# Shaping a minibinder against a Bradyrhizobium nucleotidyltransferase domain

A tyrosine stands out from a helix of the target, a nucleotidyltransferase domain-containing protein from Bradyrhizobium. Small and branched nonpolar side chains surround it, with aspartates on either side.

Target sequence: MSVMADSMHHSVDQTEALTPVAQRALDLFGHAARAAYGDGLVQLVLFGSRSRGEARSDSDIDVAVVLRNLPDRRADRDRLADLAYDAIVETSLDIQTVPVSLDEWEHPEHHTNPALIRAIKRDGVVVEADHDPRPAEQSIPFS

Starting binder, 68 residues: PLFEFVDAEDAFPLLVYLTRLNRNDPEAMAEIIRYFSERVERYPGNREYGRLARLLEAVARRFRREQA

Co-folded model of the target and the binder:
């Protein structure tokens, strides 16, 4: 049924940002990242096609990982890939992580790709916001 | 081998599937890692194999830790 397949791909719940399987993948990754980084994890920001409602069901999950400290970008990129492993294997959705220091987040010109950071800030959807006092009372950071 | 005719776009879900089935079998995992590493090396500029390579690196790192 070609109509059903197209309908499922186009009817991904845009108002909720993610399909159930993509939400599961983000929940698994986010839990692992919080466990590994603790308070060093500032927030997770979904970006790319899923943040704009243009994703297919098999589209990658693009996530900016804002870290309070990012002393060794390569090491943290590898760590984040390792933290994403279980989510990727369980859901068959790839998770592409972009580590960003809090300084680079506040000052995109300090990042090697400032246009990417500005685009993420413009179009991204925060999936976790630990440092905002109001949301913490009603919000679960992520899980 | 089975994977010789798989399009690059299909290789990612296949690696995921084989990892799910075999992650408790070290000999099978070593063969899976070897097979996909050869594919990645064969097509170094392919974007789909670039995507596969990152997952494959994570798979290999976990495998090495478990063998230590």
């Amino acid at each position: 049924m070609s109509v059903m397949a197209d309908s499922m791909h186009h009817s991904v719940d845009q108002t909720e940002a993610l399909t159930p399987v993509a939400q599961r993948a983000l929940d698994l990754f986010g839990h692992a990242a919080r466990a590994a980084y603790g308070d060093g994890l500032v927030q997770l920001v979904l970006f790319g096609s899923r943040s704009r409602g243009e994703a297919r069901s098999d589209s990658d999950i693009d996530v900016a990982v804002v870290l309070r400290n990012l002393p060794d970008r390569r090491a943290d990129r590898d760590r984040l890939a390792d933290l994403a492993y279980d989510a990727i294997v369980e859901t068959s959705l790839d998770i592409q992580t972009v580590p960003v220091s809090l300084d680079e987040w506040e000052h995109p010109e300090h990042h090697t790709n400032p246009a990417l950071i500005r685009a993420i800030k413009r179009d991204g959807v925060v999936v976790e916001a630990d440092h905002d006092p109001r949301p913490a009372e009603q919000s679960i950071p992520f899980s | 081998p089975l994977f010789e005719f798989v399009d690059a776009e299909d290789a990612f879900p296949l690696l995921v599937y084989l990892t799910r089935l075999n992650r408790n079998d070290p000999e099978a995992m070593a063969e899976i890692i070897r097979y996909f590493s050869e594919r990645v090396e064969r097509y170094p500029g392919n974007r789909e194999y670039g995507r596969l390579a990152r997952l494959l690196e994570a798979v290999a790192r976990r495998f090495r830790r478990e063998q230590a």

All structures and outcomes here come from a predictive model, and real binding may differ.

Initially, the binder's first and third helices cover target Tyr85, Ile88 and Val89, while its arginines pair with target Asp60, Asp82, Asp86 and Asp94. Each round changes binder residues in the running best, which is replaced only when a variant comes out ahead.

## The two contact helices

Round 1, Phe12→Tyr/Arg23→Asn, comes out behind the starting design in the prediction. Phe12, in the first helix, lies against target Asp94, and loop residue Arg23 grazes target Asp86 and Val89. The variant cannot be placed reliably, leaving it unclear whether the added hydroxyl or the lost charge matters.

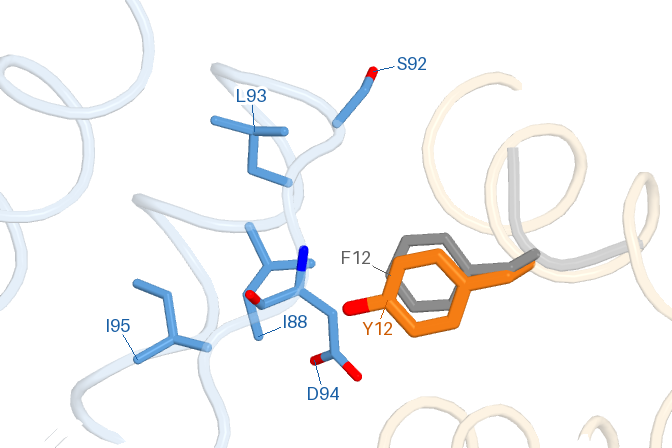
Phe12→Tyr, overlaid on the earlier pose near target Ile88, Ser92 and Asp94, with the old side chain gray, the new one orange and target residues blue. In every panel, a dashed line is a polar contact in that particular model; the discussion ignores those that don't recur across predictions.

Round 2 makes Tyr17→Ala/Ala58→Leu and comes out ahead, becoming the running best. Position 17 has no lasting target contact either way. In the third helix, Leu58 meets target Ala81 as the alanine did, plausibly covering more nonpolar surface. Binder Arg54 gains a salt bridge to target Asp94, although binder Thr19, Leu55 and Arg61 lose packing against target Tyr85, Ile88 and Asp78, respectively.

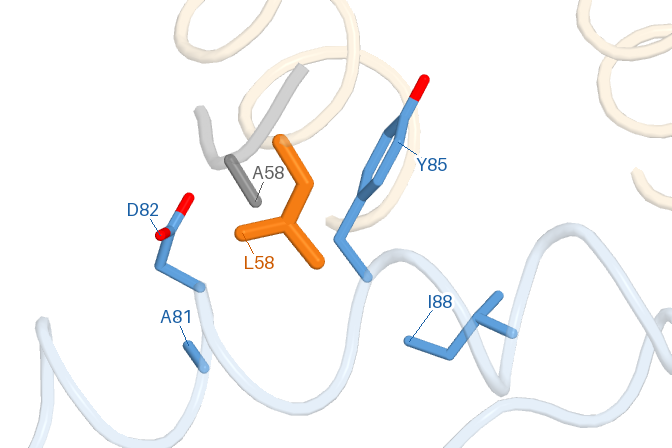
Ala58→Leu beside target Ala81, Asp82, Tyr85 and Ile88.

## The third helix and the aspartates

With Arg23→Tyr/Arg51→Phe/Arg65→Gln, round 3 falls far behind in the prediction. In the running best, Arg51 pairs with target Asp60 and Arg65 with target Asp82, while Arg23 brushes target Val89. No dependable pose emerges, possibly because three positive charges are removed opposite an acidic surface.

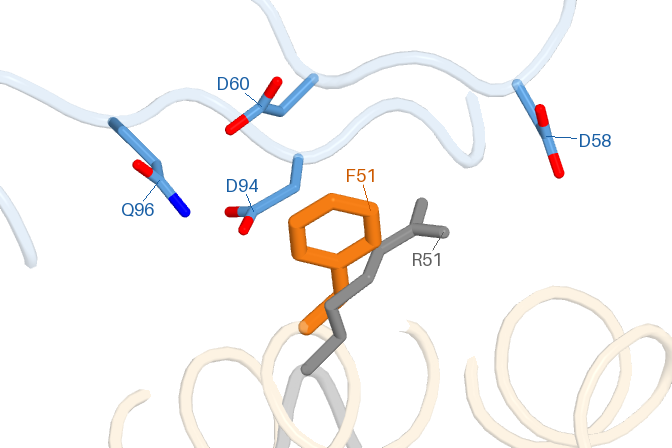
Arg51→Phe near target Asp58, Asp60 and Asp94.

Round 4, Phe12→Ala/Arg51→Trp/Leu55→Tyr, also lands far behind. Alanine removes the ring that rests on target Ile88, Ser92 and Asp94, and tryptophan cannot form a salt bridge with target Asp60. Tyrosine replaces a leucine that only skims target Ile88. The variant's placement is uncertain, and these effects cannot be separated.

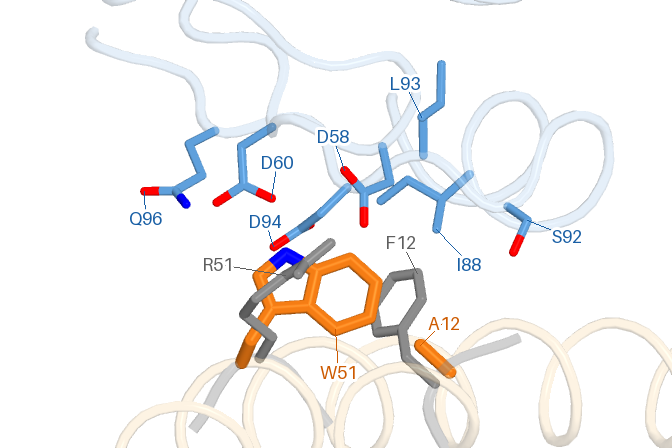
Arg51→Trp/Phe12→Ala, overlaid on the earlier pose near target Asp60, Ile88, Ser92 and Asp94.

Leu55→His/Arg65→Tyr puts round 5 well behind the running best, again without a trustworthy pose. Histidine would bring polar atoms toward target Ile88, and tyrosine gives up the charge that pairs with target Asp82. Either could be costly.

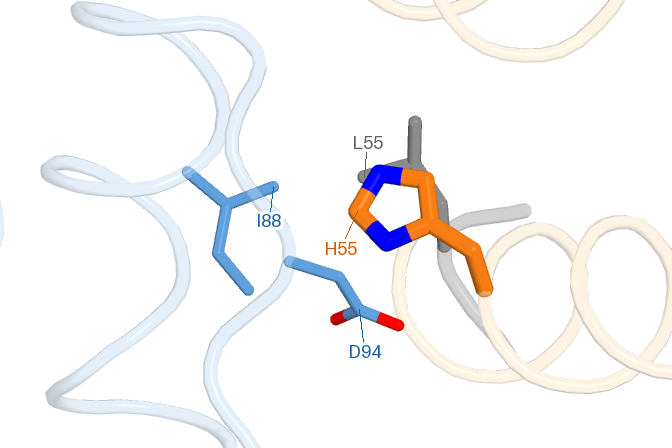
Leu55→His near target Ile88 and Asp94.

In round 6, Phe12→Tyr/Val59→Glu/Arg61→Met comes out far behind, and the model settles on no clear arrangement. Val59 normally sits against target Tyr85, so glutamate would put a negative charge on a nonpolar contact flanked by aspartates. The variant also alters the ring beside target Ile88 and removes an arginine lying loosely along target Asp78, Ala81 and Asp82.

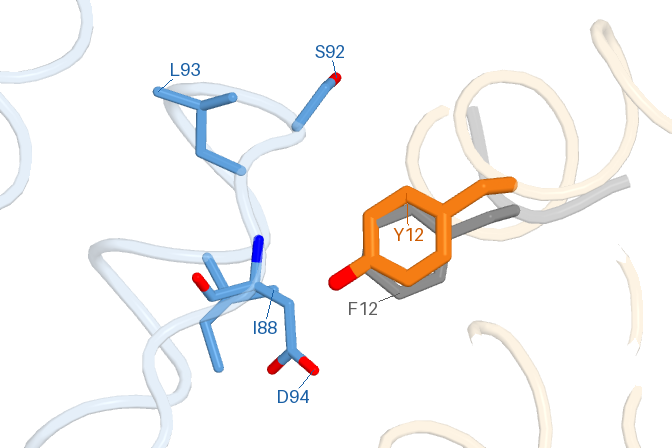
Phe12→Tyr beside target Ile88, Ser92, Leu93 and Asp94.

For round 7, Pro13→Ala/Leu21→Glu/Arg51→Lys moves ahead in the prediction and is carried forward. Lys51 keeps the salt bridge to target Asp60 and adds packing against target Asp94. Ala13 gives up the proline's faint touch on target Ser92, and position 21 stays clear of the target. The lysine may fit better, but alanine's preference for helices or a more polar binder surface could also contribute.

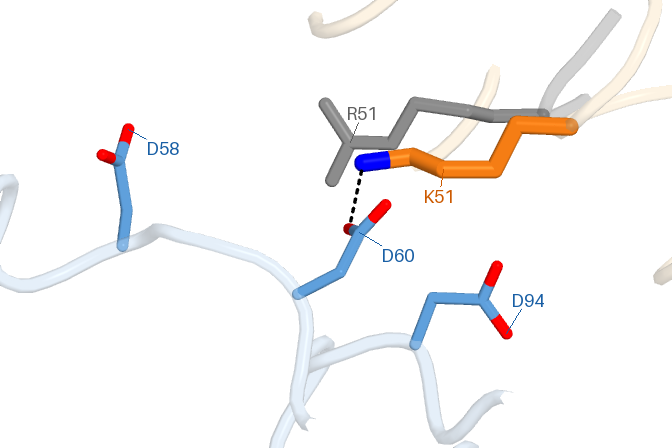
Arg51→Lys among target Asp58, Asp60 and Asp94.

Round 8 brings Arg23→Gln/Arg54→Ala/Leu55→Asp and trails by a wide margin. Ala54 loses the salt bridge to target Asp94, while Asp55 places a negative charge near that same residue, and binder Lys51 no longer packs there. Gln23 makes no lasting contact. Trading attraction for repulsion probably outweighs the new packing of binder Leu58 on target Asp82 and Tyr85.

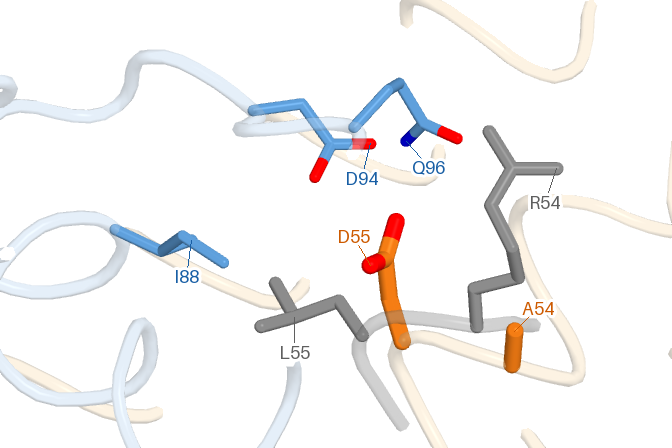
Arg54→Ala/Leu55→Asp near target Ile88, Asp94 and Gln96.

Arg54→Leu/Arg62→Lys/Arg65→Glu leaves round 9 far behind in the prediction. Leu54 merely grazes target Gln96 instead of pairing with Asp94. Lys62 still lies on target Tyr85 but lacks the arginine's salt bridges to Asp82 and Asp86, and Glu65 turns attraction to target Asp82 into likely repulsion. A new bridge from binder Arg23 to target Asp86 apparently cannot compensate.

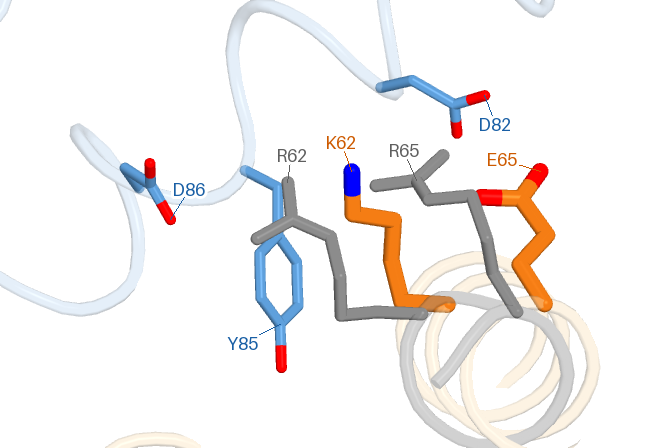
Arg62→Lys/Arg65→Glu facing target Asp82, Tyr85 and Asp86.

## The first helix and the target loop

Round 10, Val16→Ala/Asp25→Ser, comes out ahead and becomes the running best. Ala16 stays against target Ser92 but lets go of Val89, and loop position 25 has no stable target contact before or after. Binder Arg20 now packs on target Glu90, and binder Arg23 forms a salt bridge with it. The smaller side chain may let the first helix settle differently, although binder Glu9 also comes close to the like charge of target Asp60.

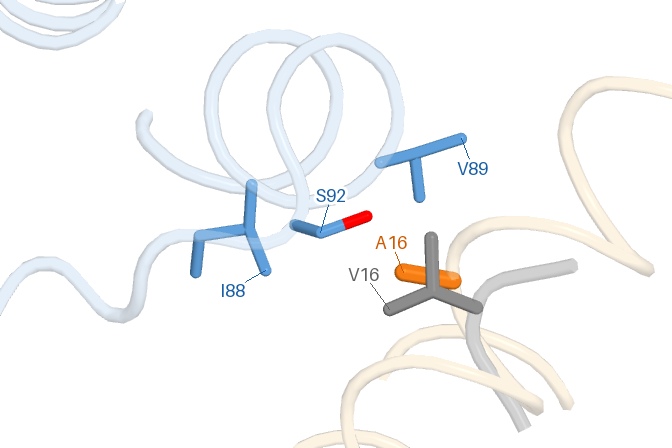
Val16→Ala near target Ile88, Val89 and Ser92.

The prediction places round 11, Phe12→Ile/Arg65→Ala, behind. Phe12 spans target Ile88, Leu93 and Asp94, whereas isoleucine reaches only Asp94. Ala65 drops the salt bridge to target Asp82, binder Lys51 loses its packing on target Asp94, and binder Asp10 approaches target Asp58. Some packing is gained elsewhere, but reduced coverage and poorer charge matching probably dominate.

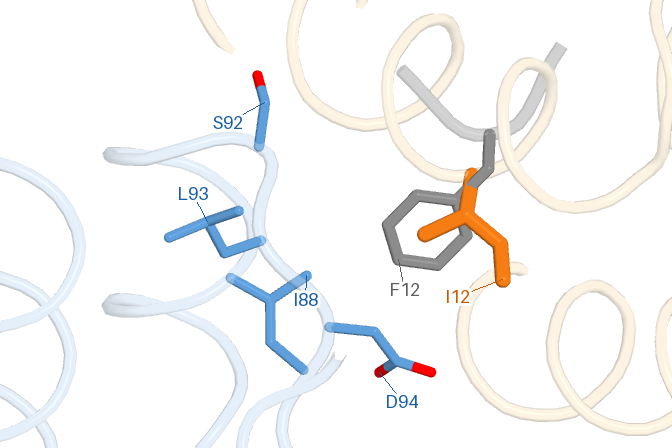
Phe12→Ile beside target Ile88, Ser92, Leu93 and Asp94.

In round 12, Phe12→Ile/Arg20→Lys/Arg54→Tyr drops far behind. Arg20 hydrogen-bonds to target Ser92 and to the backbone of Val89 and Glu90, where the target helix ends. Lysine keeps the packing and pairs with target Glu90, but loses those hydrogen bonds, which likely need arginine's broad guanidinium group. Ile12 holds no lasting contact here, and Tyr54 exchanges the bridge to target Asp94 for packing on Ala81.

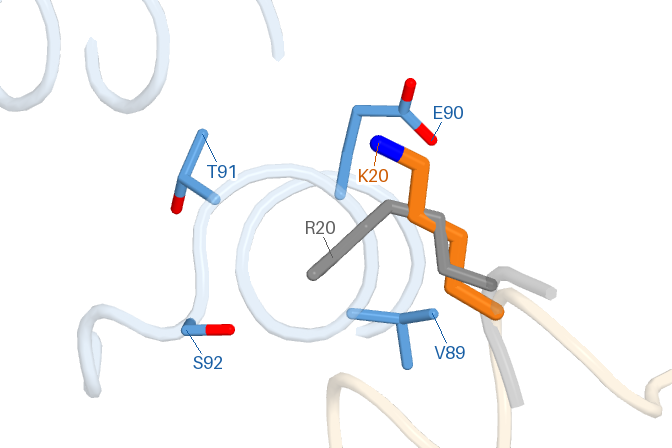
Arg20→Lys beside target Val89, Glu90 and Ser92.

## The second helix

Round 13, Glu38→Arg/Arg39→Lys, comes out about level and is not kept. Neither position engages the target before or after, which fits the outcome. Binder Glu9 moves away from target Asp60 without evident benefit.

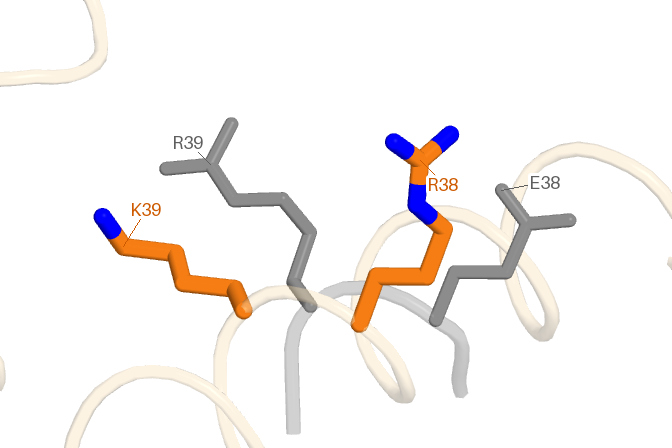
Glu38→Arg/Arg39→Lys, with no target residue near enough to be drawn.

## Around the target helix

With Arg20→Lys/Leu58→Thr/Val59→Ile, round 14 is far behind in the prediction. Lys20 again trades the hydrogen bonds at the end of the target helix for a salt bridge to Glu90. Thr58 retains target Tyr85 but loses Ala81, while Ile59 meets Tyr85 as valine did. Binder Arg62 switches from target Asp86 to Asp82. The recurring loss of hydrogen bonds is suggestive, though the lysine is never tested alone.

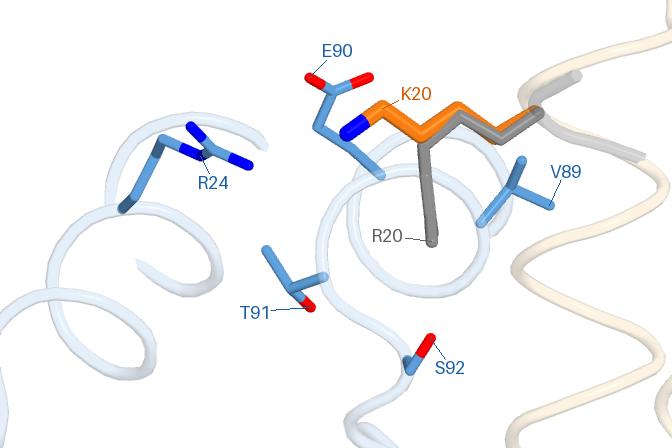
Arg20→Lys near target Val89, Glu90, Thr91 and Ser92.

Round 15, Glu9→Arg/Ala16→Asp/Arg23→Gly, falls a long way behind and yields no reliable pose. Arg9 would remove a like-charge pairing with target Asp60. However, Asp16 would press a carboxylate into the close contact with target Ser92, and Gly23 forfeits the bridge to target Glu90, so any benefit may be masked.

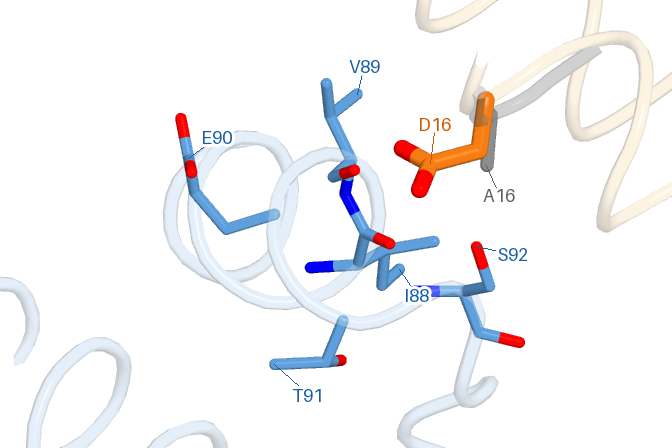
Ala16→Asp, overlaid on the earlier pose near target Ile88, Val89, Glu90 and Ser92.

Asp10→Gln/Leu55→Phe/Ala60→Arg takes round 16 ahead in the prediction, and the changes are kept. Leu55 packs only on target Ile88, whereas Phe55 spans Tyr85, Ile88 and Val89. This wider nonpolar coverage is the likeliest explanation. Binder positions 10 and 60 make no lasting target contact, though both changes leave the binder less negative, which may also help.

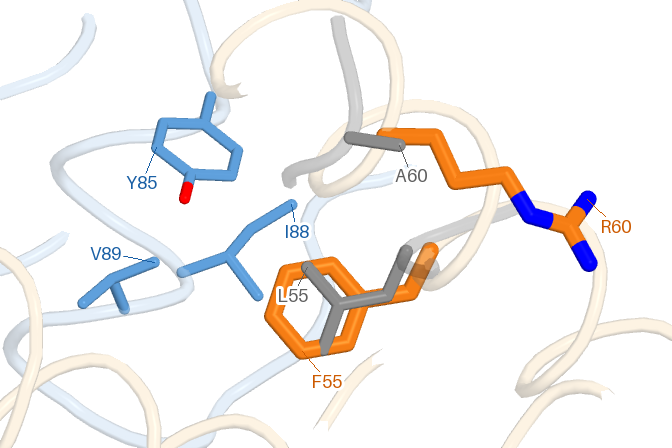
Leu55→Phe against target Tyr85, Ile88 and Val89.

## The assembled interface

The round 16 design is the overall best, with a confidently predicted interface, and it comes out far ahead of the start. It combines the changes of rounds 2, 7, 10 and 16.

Final sequence: PLFEFVDAEQAFALLAALTRENRNSPEAMAEIIRYFSERVERYPGNREYGKLARFLELVRRRFRREQA

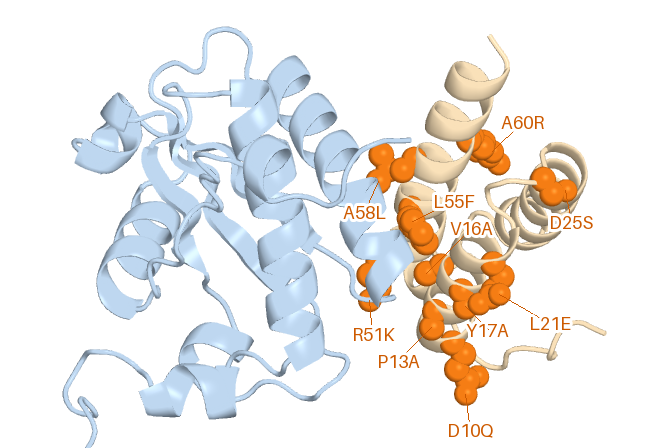
The final complex, with the target pale blue, the binder pale orange and side chains that differ from the start as orange spheres.

## What the predictions favor

The predictions favor a nonpolar cover over target Ala81, Tyr85, Ile88 and Val89, supplied by binder Phe55, Leu58 and Val59. On the first helix, they favor phenylalanine at 12, reaching target Ile88 and Asp94, a small residue at 16 against target Ser92, and arginine at 20 to hydrogen-bond with the end of the target helix.

Around this core, they favor positive side chains: binder Lys51 for target Asp60, Arg23 for Glu90, Arg62 for Asp86 and Arg65 for Asp82. Variants lacking binder Arg54 also fall behind, although its bridge to target Asp94 is not a steady feature of the final model.

The changes to avoid are acids at binder positions 16, 55, 59 and 65, smaller side chains at 12, lysine at 20, and neutral replacements for the salt-bridging residues. Because every round combines changes, these preferences are inferred from patterns across variants and are not established for any single residue.